Reading a minibinder's interface with a bacterial HNH protein

The target is a bacterial protein containing an HNH endonuclease signature motif: MSDDRYVREVDDDALRREKVRARELRQTSWWRRRIAAGLCHYCRRVVGAKALTLDHVVPLVRGGRSIRANMVPACKDCNNKKHSLLAWEWQAYLDQLDRSVDS

The starting design is a minibinder of 81 residues: MTQEEFREVAEKIEALGIADPEEFFEKLLEMLGPLASAKMFYIFSQIAMKLYNRAMAAKTKEEKERIHREFLKELEEVVNQ

This is the structural model for those sequences.
């Protein structure tokens, strides 16, 4: 029996269950409080609660779980960059953001 | 974050005596978030997910507790670089 998926750590059923969990947590008062300030977790800009997305810091396909610790509000710009960048590029972007905040 | 800030968080989380991995990891990362840079928090989260998955698969309370201690040690190493 072989596994044809290139991501060995997560099968389709597990991914589906984690997506359901994420949707459930998004419906809670916890998430509503988490986005109330309208603040992006990554770039720290205030974009408003309606402009925030729920982002898994470690993506589900890479073994992340739908738990509060792995779920942060992200603006569309940061979310798009994270999805389009390689892992090392994403870390470099975060390092660049941290230097801007420290200035 | 500073080594002292991390030490204080580690002492607080250990004093809470949290046995459940889901609760332990959530509380720990909640306490670290305000103190860590975005890059450092991302690194913490990568370590957390690897160890959380192991802790949830572990069959005994003793093994789960060992993984919690391992998590704190790996985070401390990141802070100390």
């Amino acid at each position: 029996m072989s596994d044809d998926r290139y991501v060995r750590e997560v099968d389709d059923d597990a991914l589906r269950r984690e997506k359901v969990r994420a949707r459930e947590l998004r419906q809670t008062s916890w998430w509503r409080r988490r986005i109330a300030a309208g603040l992006c977790h990554y770039c720290r800009r205030v974009v408003g609660a309606k402009a925030l997305t729920l982002d898994h810091v470690v993506p589900l396909v890479r073994g992340g779980r739908s738990i509060r610790a792995n779920m942060v509000p992200a603006c569309k710009d940061c979310n798009n960059k994270k999805h389009s960048l390689l892992a090392w590029e994403w870390q470099a972007y975060l390092d660049q953001l941290d230097r801007s905040v420290d200035s | 974050m500073t080594q002292e800030e991390f030490r204080e968080v580690a002492e607080k989380i250990e004093a809470l005596g949290i046995a459940d991995p889901e609760e332990f990891f959530e509380k720990l990362l909640e306490m670290l978030g305000p103190l860590a840079s975005a890059k450092m928090f991302y690194i913490f989260s990568q370590i957390a997910m690897k160890l959380y998955n192991r802790a949830m698969a572990a069959k005994t309370k003793e093994e789960k507790e060992r993984i919690h201690r391992e998590f704190l040690k790996e985070l401390e190493e990141v802070v100390n670089q």

At one end of the site, a target helix presents W90, Q91, L94, D95 and D98 to the beginning of the binder's third helix. The rest of that binder helix runs along target loops bearing H41, V57 and V58, and the stretch from G63 to N70. The binder's second helix lies alongside, against target I67, R68 and A69. All the structures and binding outcomes here are computational estimates, and none has been measured.

What does Y52K do, toward the end of the binder's third helix? It is predicted to diminish binding greatly. The tyrosine rests against target R65 and I67, whereas the lysine variant has no reliable modelled placement on the target. Lysine probably suffers from giving up a broad ring and bringing a positive charge near an arginine.

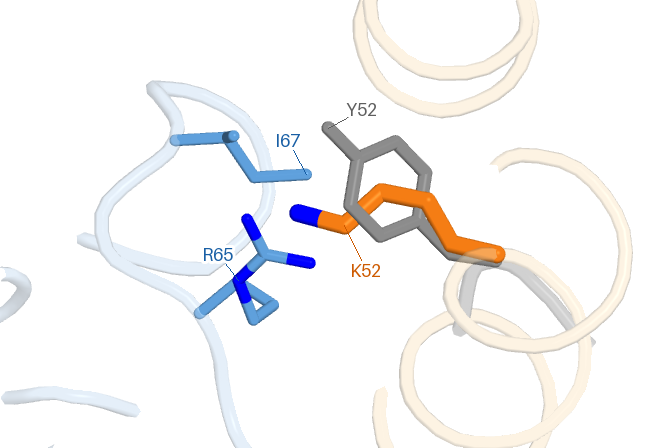
Y52K is overlaid on the earlier design's pose near target R65 and I67, with the old side chain gray, the new one orange and target residues blue. Here and below, any dashes link polar atoms that lie close in one sampled model; the text follows the consensus of the predictions, so the two can differ.

How does E26M/S37D compare with the start? It is a poorer predicted binder. In the second helix, binder position 26 touches target R68 as either residue. Binder S37, in the loop before the third helix, hydrogen-bonds to target D98, and aspartate replaces that bond with two negative charges close together. Repulsion is a plausible cause, though the edits are not separated, and binder N53 also loses its packing against target R65.

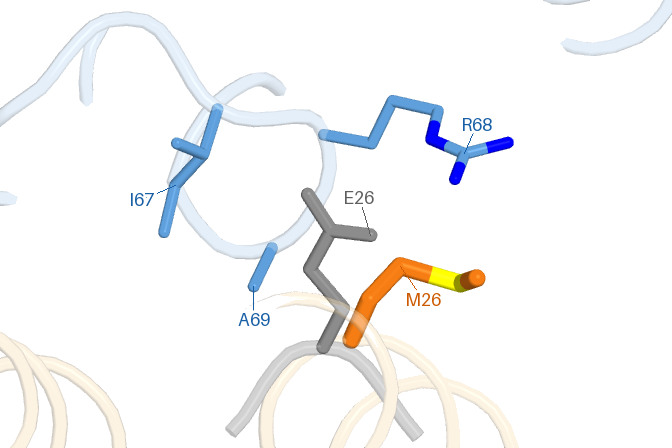
E26M is shown with target I67, R68 and A69.

What about a small, neutral side chain in that loop, with S37A? Computed binding goes down sharply. Alanine lacks the hydroxyl that serine offers target D98, but the predicted complex is too uncertain to show what happens to the contacts.

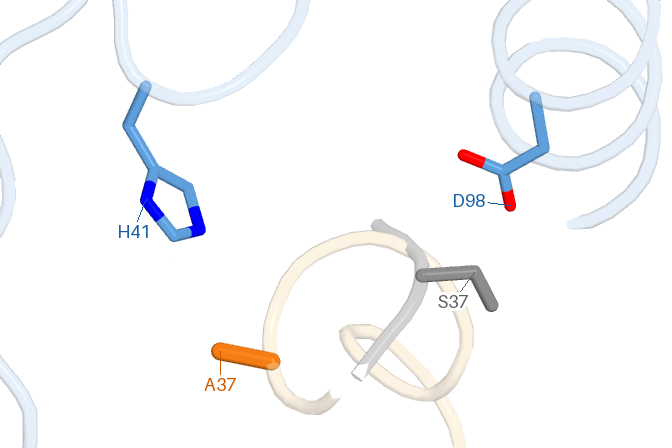
S37A is overlaid on the earlier design's pose beside target H41 and D98.

And if S37G removes the side chain altogether? The modelled interaction gets much stronger, and this becomes the best design so far. Glycine only grazes target D98, so the serine's hydrogen bond is dispensable, and its loss cannot alone explain the alanine result. Glycine may let the loop adopt a backbone shape that seats the third helix better. The next steps carry G37 forward.

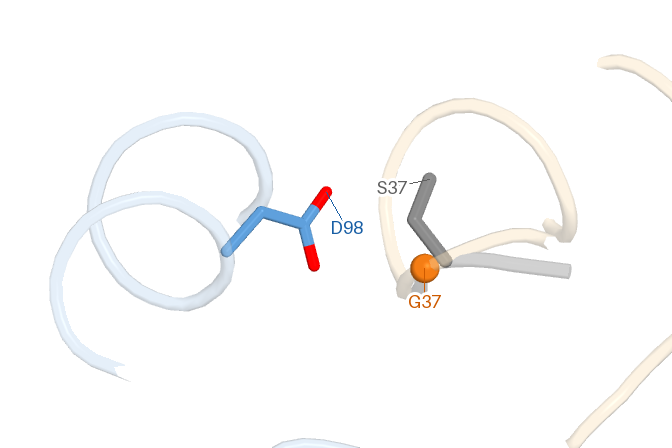
S37G is shown next to target D98.

What happens when G37H/A38I adds bulk where the loop meets the helix? The variant is predicted to bind far worse than the best design so far. Histidine now leans on target D98. Isoleucine keeps the alanine's contact with target L94 and its backbone hydrogen bond to D98, and also reaches target Y42. Nearby, binder K39 trades contact with target L94 for a salt bridge to D95. The added contacts may not repay the loss of glycine's freedom.

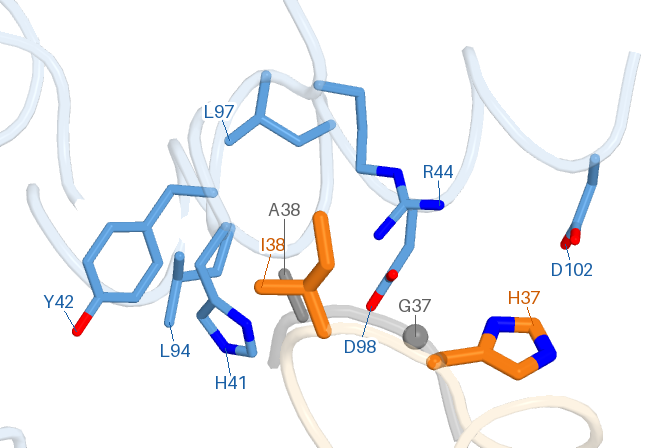
G37H/A38I is shown among target residues including Y42, L94 and D98.

How does L29M, in the second helix, fare? It gives a much poorer predicted binder. Leucine sits against target A69, while the methionine variant cannot be placed with confidence. A flexible, unbranched chain may fill this spot less well.

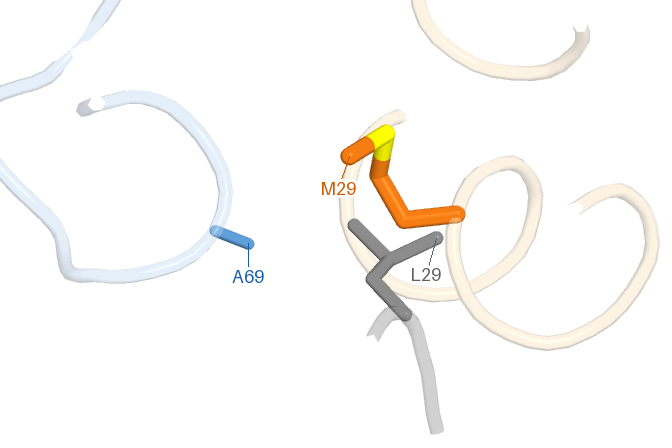
L29M is shown beside target A69.

Does a positive charge suit the loop, with G37R? Computed binding falls a long way. Where glycine hardly meets the target, arginine lies against D98, hydrogen-bonds to its backbone and forms a salt bridge with target D102. Binder N53 loses its packing on target R65. The attractive new contacts do not explain the result, which again suggests that backbone shape matters most here.

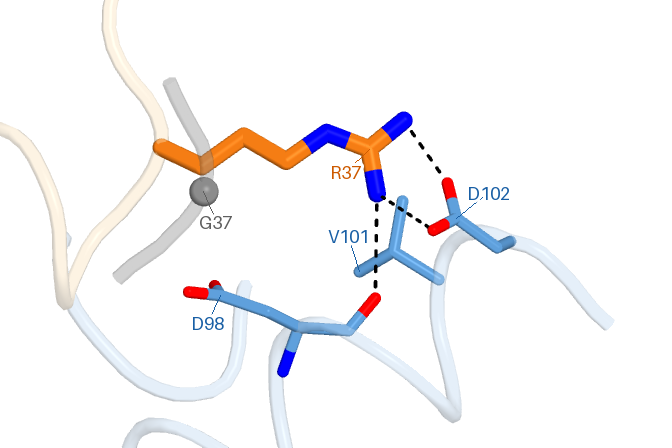
G37R is shown with target D98, V101 and D102.

What comes of K39V/M49W, both in the third helix? The modelled interaction gets far weaker. Binder K39 lies along target L94 and D95, and binder M49 nestles among target V58, G64, R65, I67 and N70. The variant has no dependable pose. Tryptophan may be too bulky for that niche, but either edit could be responsible.

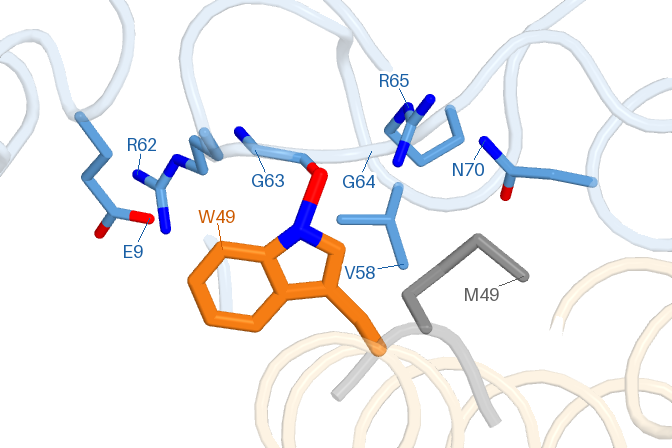
M49W is shown with target residues including V58, G64, R65 and N70.

Does R7N, in the first helix, matter? Predicted binding stays about the same, and the edit is not kept. Neither residue makes lasting contact with the target. A hydrogen bond appears between binder E26 and target W30, without evident benefit.

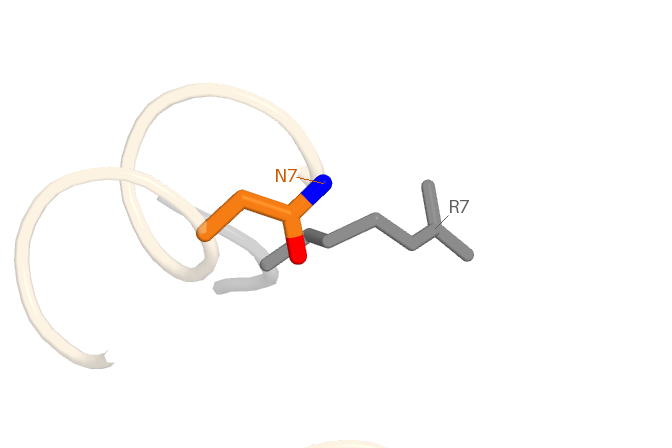
R7N is shown with no target residue close enough to draw.

What is the effect of E26H/Y52Q? The pair is predicted to diminish binding greatly. Histidine still touches target R68 but lacks the glutamate's salt bridge. Glutamine scarcely reaches target R65 and I67, which the tyrosine covers, and binder N53 loses its hydrogen bond to R65. New contacts from binder K39 and F41 apparently do not compensate. The result fits a need for the ring at 52, without isolating it.

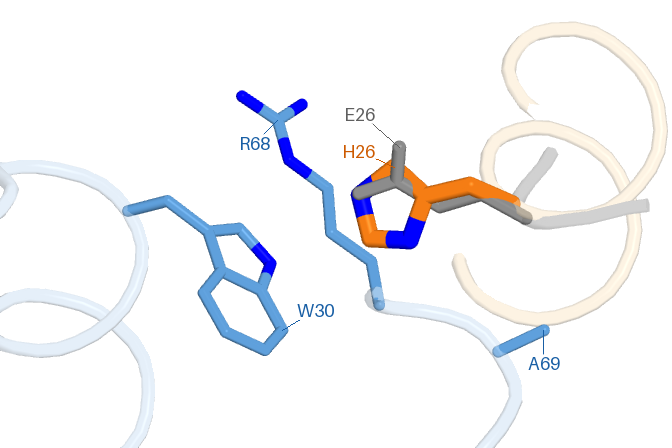
E26H is shown near target W30, R68 and A69.

Can a ring stand in for lysine, with K39Y? This design is predicted to bind much worse. Tyrosine retains the contacts with target L94 and D95 and the backbone hydrogen bond to D98, and adds Q91, while binder N53 stops packing on target R65. The contacts offer little explanation, although a positive charge may be valuable beside the two target aspartates.

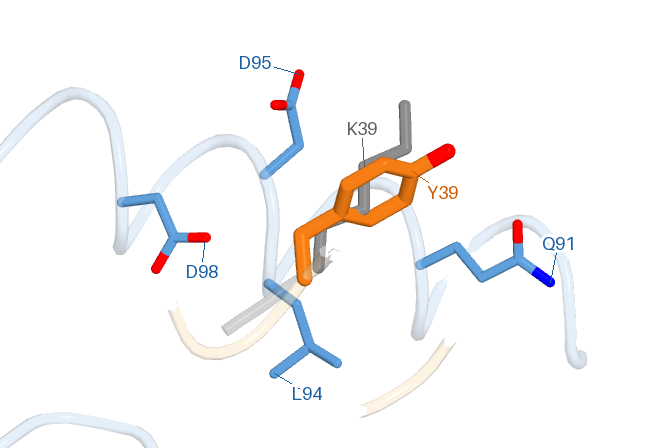
K39Y is shown against target Q91, L94, D95 and D98.

Where does K39T/M49E lead? Computed binding drops steeply, and no trustworthy arrangement of the complex emerges. Threonine removes the long, charged chain beside target L94 and D95. Glutamate puts a charge where methionine meets target V58 and I67, which is probably costly to bury. The share of each edit is unknown.

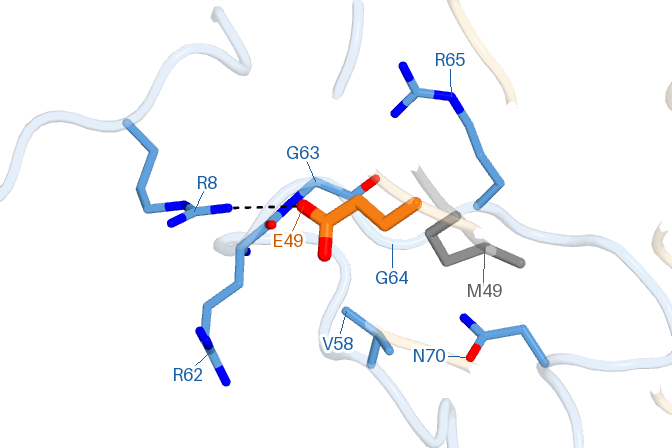
M49E is shown with target residues including V58, R62, R65 and N70.

What if E22D/K39V shortens two side chains? The result is a far poorer predicted binder. In the second helix, binder E22 rests on target I67, which aspartate only brushes. Valine preserves the lysine's contacts with target L94, D95 and D98, but not its charge. Lost reach, lost charge or both could account for the drop.

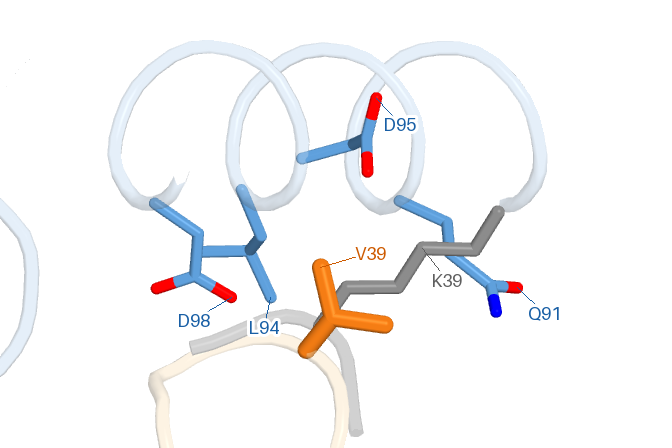
K39V is shown beside target Q91, L94, D95 and D98.

How does methionine at 29 behave with a partner, in L29M/V79L? The modelled interaction is again much weaker, with no convincing pose to show whether contact with target A69 survives. Binder V79, in the fourth helix, has no steady contact with the target. Since L29M alone has a similar effect, it is probably enough to explain this step.

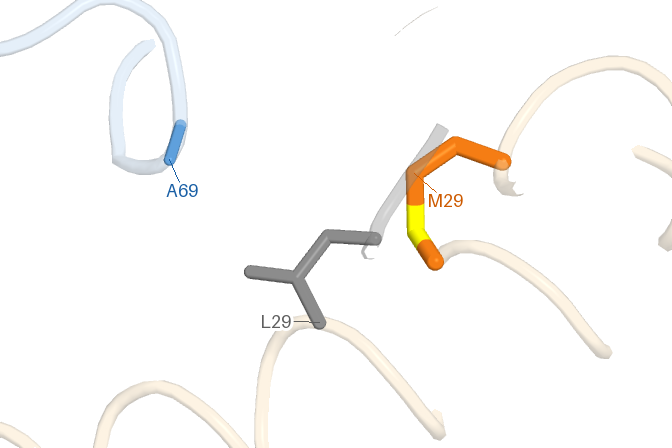
L29M is overlaid on the earlier design's pose near target A69.

What follows from F25I/S45G? Computed binding goes down a great deal. Binder position 25, in the second helix, only skims target A69 either way. Binder S45 sits against target V57, and glycine gives that up for a faint touch on V58, while binder M49 and N53 lose packing on target R65. Glycine within the third helix may loosen it, though F25I could also disturb the binder's own fold.

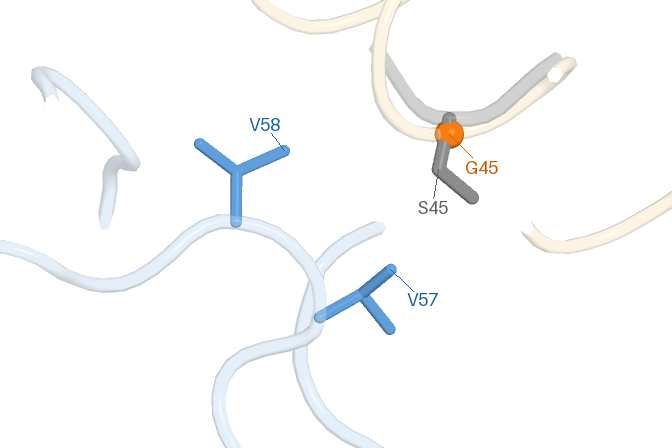
S45G is shown with target V57 and V58.

What does M49Y do on its own? It is predicted to bind far worse. Tyrosine keeps contact with target V58, G64 and R65 and gains a hydrogen bond to the backbone of G63, but loses I67 and N70. A rigid ring seems unable to follow this niche as methionine does.

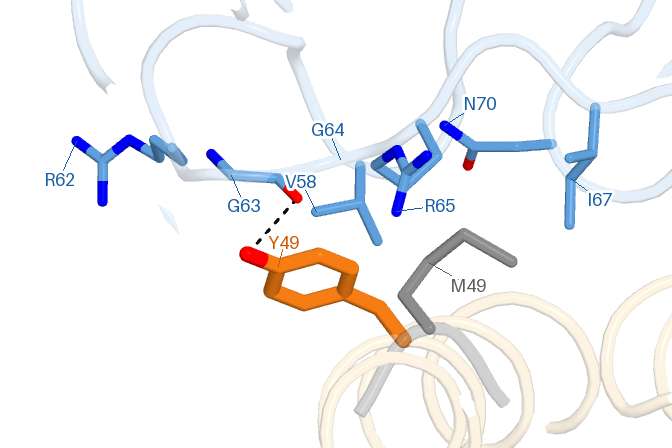
M49Y is shown among target residues including V58, G63, I67 and N70.

And what of L29F/G33E, both in the second helix? The pair is predicted to boost binding, and both edits are kept. Phenylalanine rests on target A69 as leucine does. Binder G33 has no steady target contact, whereas glutamate forms a salt bridge with target R34 and both touches and hydrogen-bonds to target H41. Binder F41 gains contact with target V57. The glutamate is a tempting explanation, but neither edit is tested alone. Binder N53 loses its packing on target R65 here too, so that loss is unlikely by itself to explain the earlier drops.

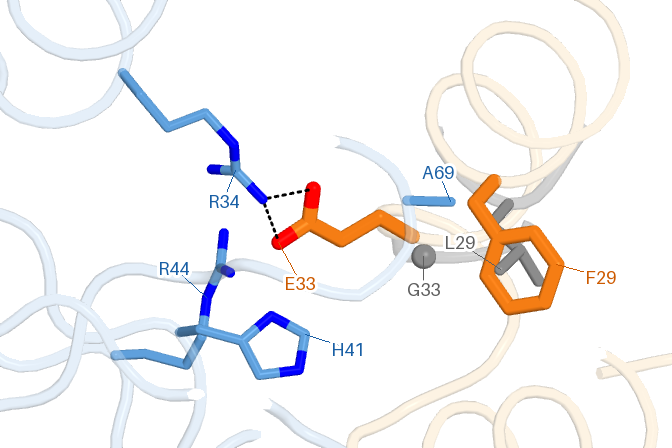
L29F/G33E is shown with target R34, H41, R44 and A69.

The best design overall carries L29F/G33E/S37G, has a confidently modelled interface, and is predicted to bind far better than the start: MTQEEFREVAEKIEALGIADPEEFFEKLFEMLEPLAGAKMFYIFSQIAMKLYNRAMAAKTKEEKERIHREFLKELEEVVNQ

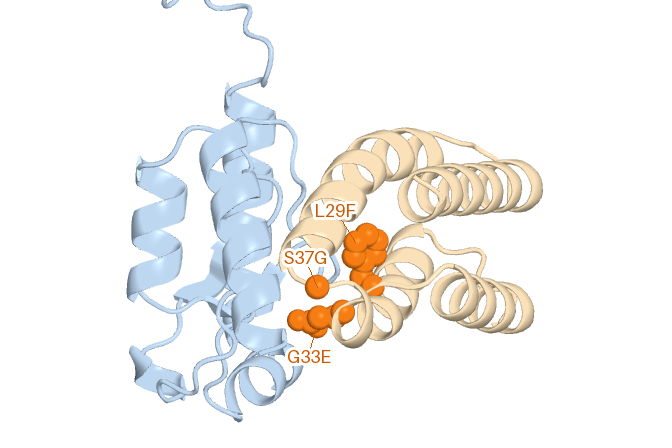
The final complex has the target in pale blue and the binder in pale orange, with the side chains that differ from the start as orange spheres.

The predictions favor a binder whose third helix carries the interface. Binder A38 and K39 meet target L94 and make backbone hydrogen bonds to D98, with lysine preferred beside this acidic patch. The binder's aromatic F41 and Y42 together cover target H41, V57, W90, Q91 and L94, while its S45 and Q46 meet target V57 and V58. Further along, the favored binder residues are a flexible methionine at 49 and a tyrosine at 52 over target R65 and I67, with N53 hydrogen-bonding to R65.

On the second helix, the best predicted binder pairs glutamates at 22, 26 and 33 with target R21, R68 and R34 respectively, and sets phenylalanine 29 against target A69. Glycine is favored at loop position 37 over every other residue tried. The predictions argue against methionine at 29, tyrosine at 39 or 49 and lysine at 52. Less directly, from paired edits, they also discourage bulk or charge at 49, glycine at 45, and replacing E22 or E26.